# Mutating a minibinder against a ribonuclease P protein

The target was the ribonuclease P protein component of Candidatus Hakubella thermalkaliphila.

Target sequence: MPERMVGALKRGREFRRVYREGKSVSDRLLVLYYLKGSAQGISRVGITVGHRVGPAVHRNRVKRLIKESIRSKEGIAKRGYELVVVAKNDSCHRNFREIDQSMDSLLQKARIIPG

Starting binder sequence: MTEKEKAEAREDFAFYFALEREKLLKEGKLSDDYPKKLSESDYDAALDAVLKGGNVKKIVKKLLKKLEI

Predicted starting complex, target first:
């Protein structure tokens, strides 16, 4: 695995746990759900972009930008979080910098990364 | 329902659940204790209803309405 070893949430039960047990913060572009997860210390991330956000090309692009933003955050992978990022409609027109700034802000609000 | 349609329905369920939950928390209609009150069986039954062709928005709202303050 690369040095940024953030795992993926893939199953509905995994998303369900985060939605059921986690806290949330949001801004205009994204909702971040977060839960302190397993004791193994490896964080996992799921990304939800519903079909209403736009065509598959736009949804896949937004998902890719969010994934890259999270992978760039040093220190998240080792802290045992289970995260779900929900992309709101306004995210489909944004570039990487805008998504990354939203991600930073939300992670800081959640106290997952330092302010 | 095809396998592709089921996959889209699962994604829609997750999407609307997250947005509706966030909306209700922001409106003060759910408490901070909400996550401890939502049973796995209720969540799974709602998702199953969606996969059998039920209306995603109605099912998500019904699921979360059980927990409104």
């Amino acid at each position: 695995m690369p040095e940024r070893m953030v795992g993926a949430l893939k199953r509905g039960r995994e998303f369900r746990r985060v939605y059921r047990e986690g806290k949330s913060v949001s801004d205009r572009l994204l909702v971040l759900y977060y839960l302190k997860g397993s004791a193994q210390g490896i964080s996992r991330v799921g990304i939800t972009v519903g079909h209403r956000v736009g065509p598959a090309v736009h949804r896949n692009r937004v998902k890719r930008l969010i994934k890259e933003s999270i992978r760039s955050k040093e220190g998240i992978a080792k802290r045992g979080y289970e995260l779900v990022v929900v992309a709101k409609n306004d995210s489909c027109h944004r570039n990487f910098r805008e998504i990354d700034q939203s991600m930073d802000s939300l992670l800081q609000k959640a106290r997952i990364i330092p302010g | 329902m095809t396998e592709k349609e089921k996959a889209e329905a699962r994604e829609d369920f997750a999407f609307y659940f997250a947005l509706e939950r966030e909306k209700l928390l922001k409106e003060g209609k759910l408490s901070d204790d909400y996550p401890k009150k939502l049973s796995e069986s209720d969540y799974d039954a709602a998702l199953d209803a969606v996969l059998k062709g039920g209306n995603v928005k109605k099912i998500v709202k019904k699921l979360l309405k059980k927990l409104e303050i």

Every structure and binding effect described here was predicted by computation, not measured.

## 1. E11D and R21H

Predicted affinity rose with this pair of mutations in the binder's first helix, and both were kept. E11 had only grazed the target, whereas the shorter D11 hydrogen-bonded to target T48 and formed a salt bridge with target K63. H21 gave up arginine's hydrogen bonds to the backbone of target Y19 and G22 for one to target Y33. Either mutation, or both, could account for the gain.

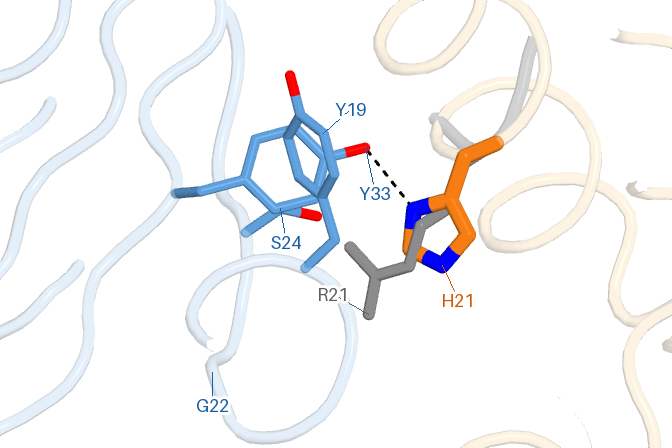
R21H is shown with target Y19, G22 and Y33, with the old side chain gray, the new one orange and target residues blue. These views use one predicted model apiece and draw its polar contacts as dashes; the text goes by what most predictions agree on, which may be fewer bonds.

## 2. H21I

The H21I mutant scored below the best design so far. Isoleucine still lay against target Y33 but could not hydrogen-bond to it, and the backbone of binder E22 also lost its bond to that tyrosine. Nonpolar contact alone was apparently a poor substitute, and H21 stayed.

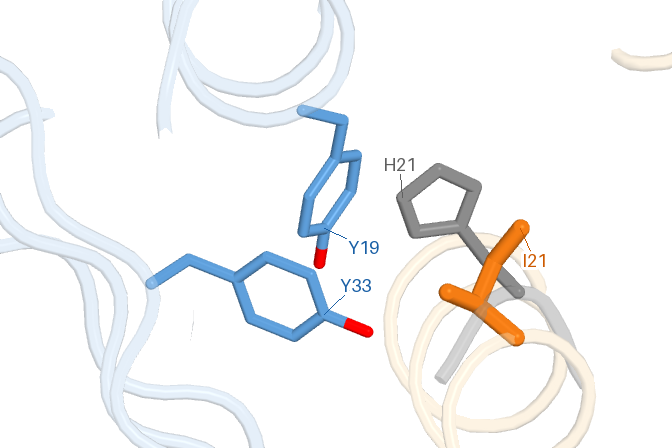
H21I is shown with target Y19 and Y33.

## 3. S39Q

S39Q, in the loop after the binder's first helix, was predicted to be damaging and was dropped. Serine had brushed target R16, while glutamine made no lasting contact. Neighboring binder L38 lost its hold on R16, which new bonds from the L38 backbone to target R20 and from binder D44 to R16 seemingly did not offset.

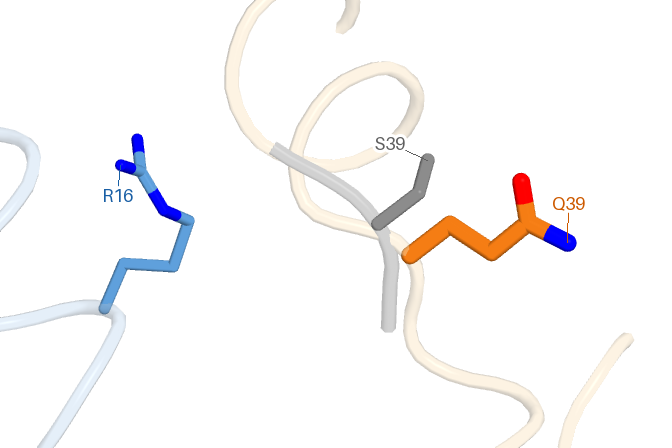
S39Q is shown with target R16.

## 4. S39M

Predicted affinity also fell with S39M, so serine remained. Methionine found no stable partner, and binder L38 again lost its contact and backbone hydrogen bond with target R16. Similar results from polar and nonpolar replacements suggested that the small serine helped shape the loop.

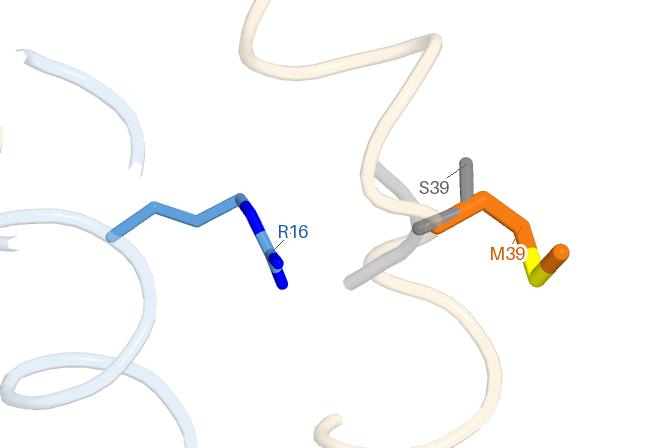
S39M is shown with target R16.

## 5. R10E

The charge reversal R10E was superior by the score and was carried forward. The binder's arginine had made no persistent contact, but glutamate rested against target R11, which also gained a salt bridge to binder D11. A more acidic first helix probably suited this basic patch, although several backbone hydrogen bonds shifted or disappeared elsewhere.

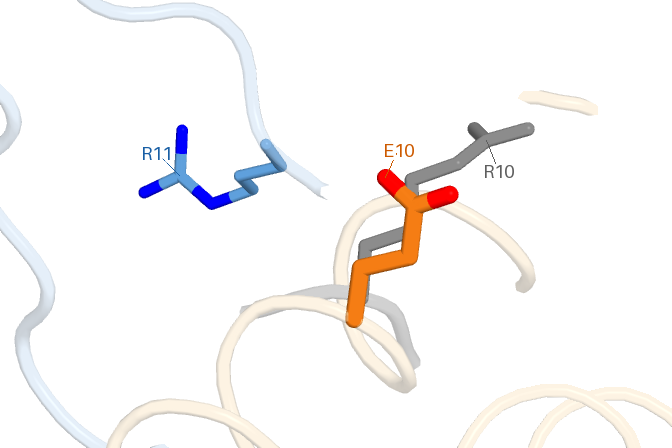
R10E is shown with target R11.

## 6. E8N

E8N scored about level with the best design so far and was not adopted. Glutamate had only skimmed target H51 and R59, whereas asparagine lay against H51 and hydrogen-bonded to it. However, binder D12, one helical turn away, lost its packing with that histidine, so the changes may have canceled out.

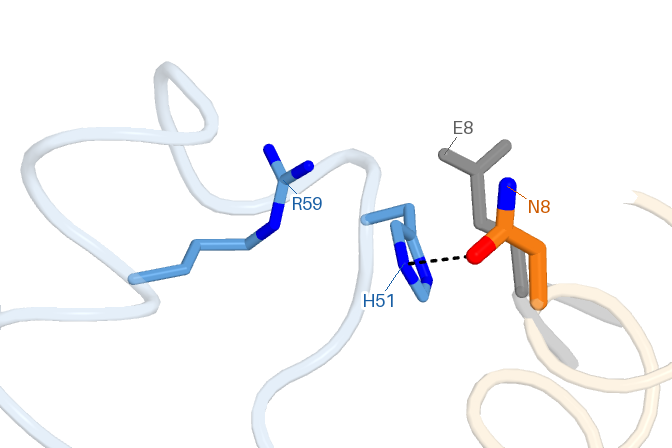
E8N is shown with target H51 and R59.

## 7. P35N

The loop mutation P35N was predicted to be advantageous and joined the design. Asparagine preserved proline's contact with target R20 and added a hydrogen bond to that residue's backbone. This bond, which a proline side chain cannot make, plausibly explained the gain.

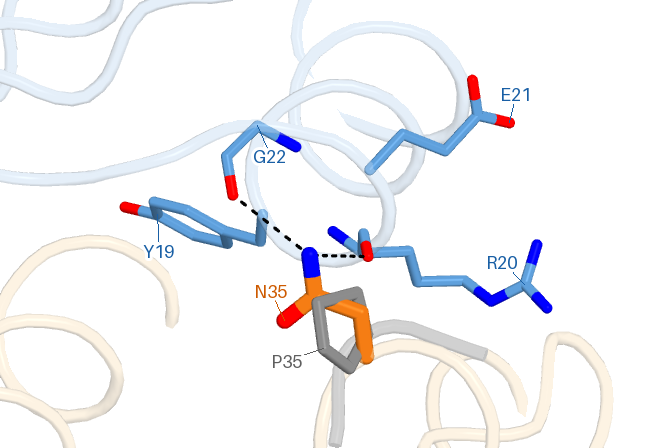
P35N is shown with target Y19, R20, E21 and G22.

## 8. F15Y

The binder mutation F15Y was predicted to be tolerated, without benefit, and was not kept. Like phenylalanine, tyrosine sat against target V49, G50 and V86, and it also reached target V53 and hydrogen-bonded to target N89. The cost of removing water from its hydroxyl may have balanced these additions.

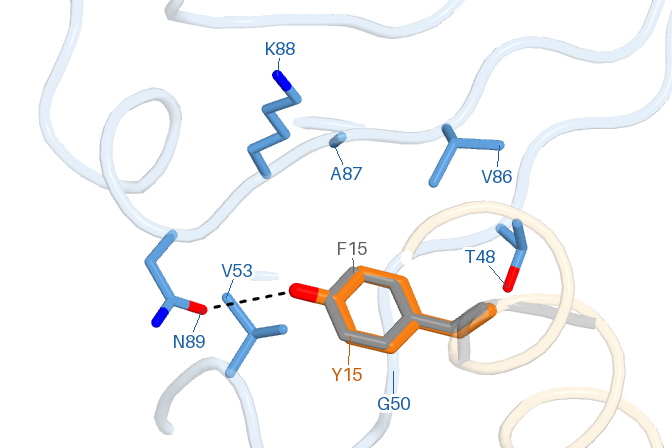
Binder F15Y is shown with target G50, V53, V86 and N89.

## 9. A14M and F15Y

Combining A14M with F15Y made predicted affinity fall sharply, and both were discarded. Methionine retained alanine's contacts with target F15 and T48 and also pressed against target Y19. Binder Y15 bonded to target N89 but lacked phenylalanine's contacts with target V49 and V86, while binder L38 lost target R20. Since F15Y alone had been neutral, methionine's bulk probably disturbed the seating of the helix, by itself or together with the tyrosine.

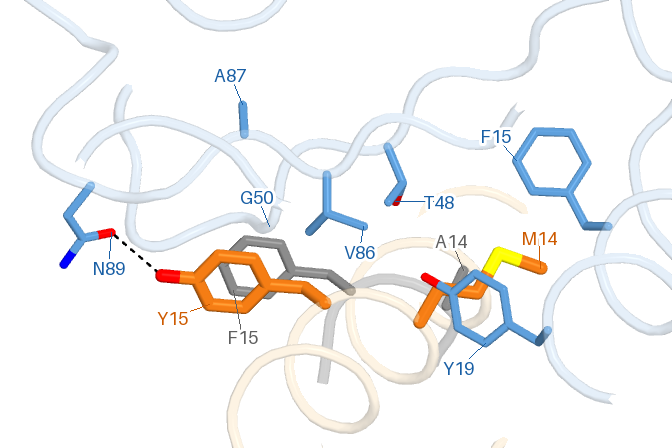
Binder A14M and F15Y are shown with target F15, Y19, T48, G50 and N89.

## 10. K57P

K57P, in the binder's third helix, left predicted affinity essentially unchanged and was not retained. Proline removed a positive charge near target R52 but made no lasting contact itself, and binder F15 lost touch with target V49. The repulsion may have been weak, or its relief offset by that loss.

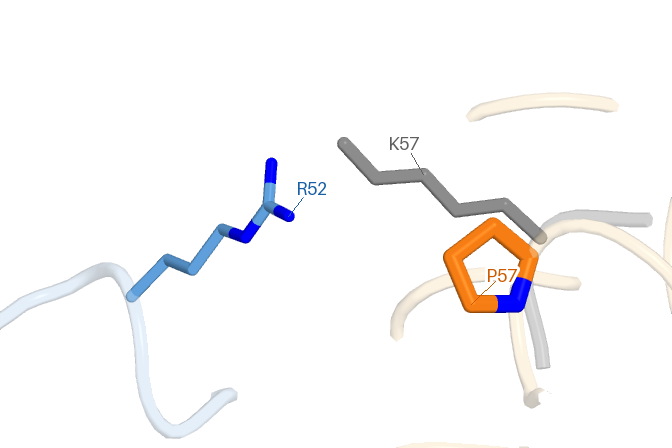
K57P is shown with target R52.

## 11. L38R

The L38R mutant scored far below the best design so far and was rejected. Leucine had lain against target R20 and bonded to it through its own backbone. Arginine instead hydrogen-bonded to the backbone of target Y19, and the binder docked differently. A positive charge was probably unwelcome near target R16 and R20.

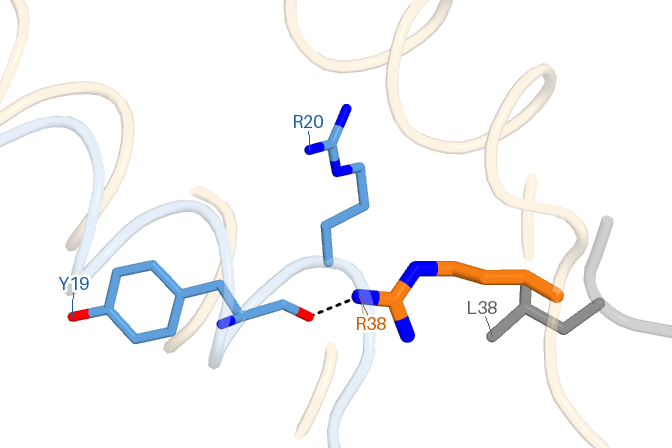
L38R is shown with target Y19 and R20, with the old binder laid onto the new pose.

## 12. L38M

L38M was roughly equivalent by the score, so leucine stayed. Methionine reproduced both the packing and the backbone hydrogen bond with target R20, suggesting that an uncharged side chain of similar size could do the same job.

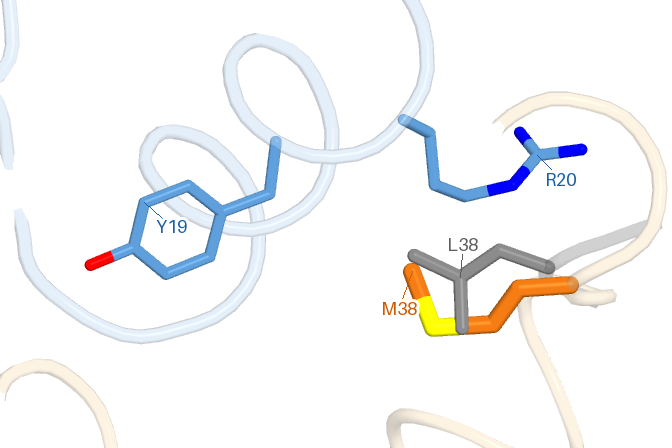
L38M is shown with target Y19 and R20.

## 13. A14N

A14N was inferior by the score and was set aside. Asparagine kept alanine's contact with target F15 and its backbone bond to target Y19, but lost target T48. Binder E10, A18 and E22 gained contacts without rescuing the mutant. A larger, polar side chain seemed to fit poorly where the helix approached the target.

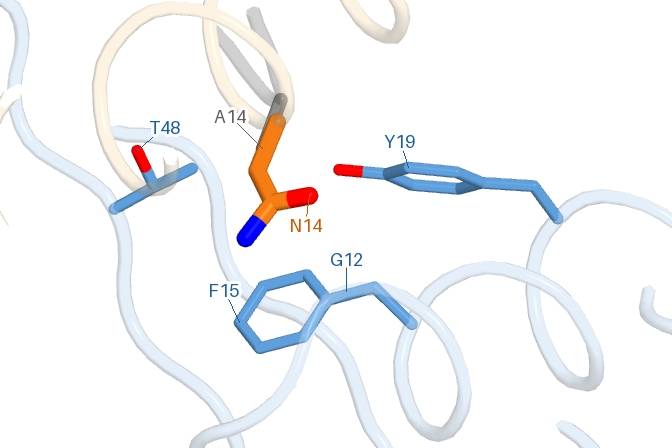
A14N is shown with target G12, F15, Y19 and T48.

## 14. D12N and L38F

Together, D12N and L38F were predicted to be damaging, and neither was kept. The neutral N12 lost aspartate's hydrogen bond and close contact with target H51. F38 preserved leucine's interactions with target R20 and also touched target Y19. The loss at H51 was the more visible explanation, but neither mutation was tested alone.

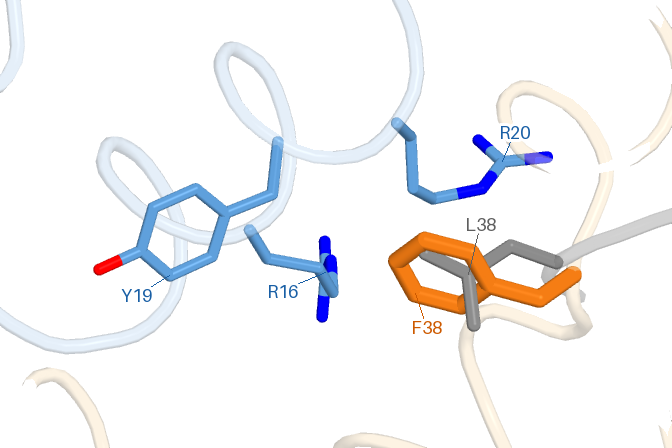
L38F is shown with target R16, Y19 and R20.

## 15. Y43F

Predicted affinity fell steeply with Y43F, in the binder's second helix, so tyrosine remained. The ring still met target R16 and Y19 and now reached target R20. In the first helix, however, binder A14 lost its contacts with target F15 and Y19, and binder F15 lost target V49. The hydroxyl may have helped position the helices, but the contacts did not explain so large an effect.

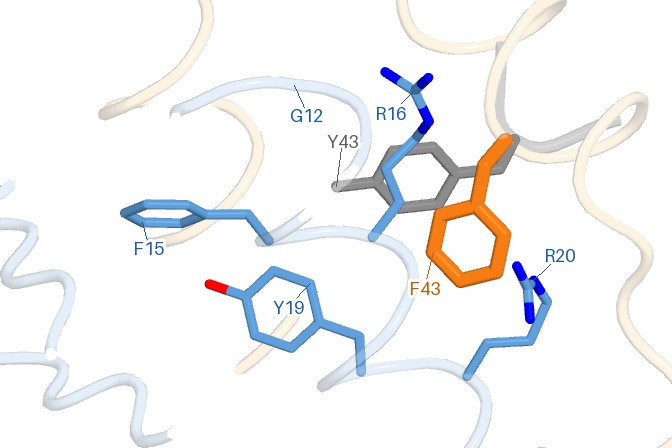
Y43F is shown with target F15, R16, Y19 and R20.

## 16. A14G

The A14G mutant scored above the best design so far and replaced it. Glycine gave up alanine's packing and backbone bond, making only glancing contact with target Y19, T48 and V86. Binder F15 traded target V49 and V86 for target R52, binder A18 gained target V31, and binder D11 lost its backbone bond to target T48. Glycine usually destabilizes helices, but removing the methyl group may have let this one settle more favorably, consistent with the poorer scores of mutants carrying larger residues here.

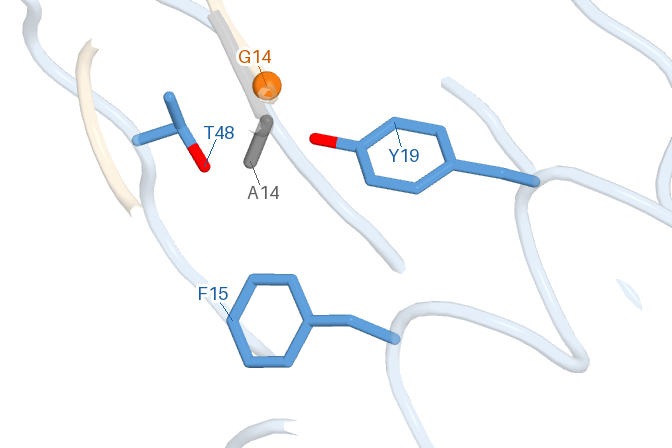
A14G is shown with target F15, Y19 and T48.

## 17. S39T

S39T was predicted to be damaging and was not adopted. Threonine, like serine, only brushed target R20, yet binder L38 lost its backbone bond to that arginine. Farther away, binder E10 lost target R11, and binder D11 its salt bridge to target K63. Even one added methyl group appeared to disturb the loop.

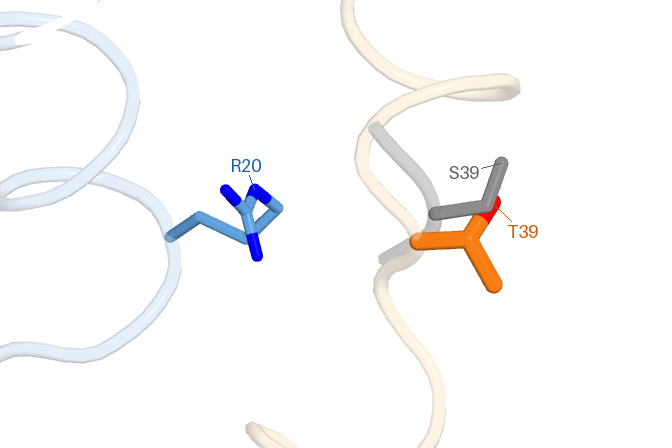
S39T is shown with target R20.

## The final design and what the target favors

The best design overall was mutant 16, carrying R10E, E11D, A14G, R21H and P35N. It scored far above the starting binder, and its interface was predicted with confidence.

Final binder sequence: MTEKEKAEAEDDFGFYFALEHEKLLKEGKLSDDYNKKLSESDYDAALDAVLKGGNVKKIVKKLLKKLEI

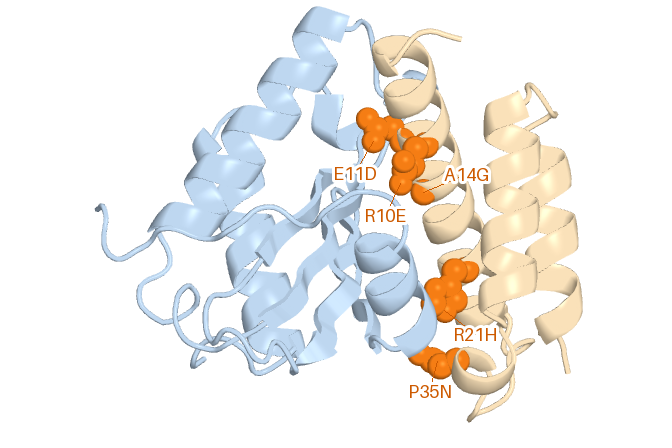
The final complex is shown with the target pale blue, the binder pale orange and side chains that differ from the start as orange spheres.

The predictions favored acidic binder residues facing the target's basic ones: E10 against target R11, D11 with target R11 and K63, E22 with target K88, E40 with target R16 and R20, and D44 with target R16. They also favored side chains able to hydrogen-bond, with binder D12 meeting target H51, H21 meeting target Y33, and N35 reaching the target backbone, at G22 in the final model.

The modelled nonpolar contacts centered on binder F15, against target G50, R52 and V53, and on binder F17 and A18, which together covered target Y19, V31, Y33 and V86. The preferred binder had glycine at position 14, leucine or methionine at 38, serine at 39 and tyrosine at 43.

The predictions disfavored larger side chains at binder positions 14 and 39, a nonpolar isoleucine at 21, a positive arginine at 38 and removal of the hydroxyl at 43. New hydrogen bonds at binder positions 8 and 15 brought no predicted gain, so an added contact was best judged by its effect on the whole interface.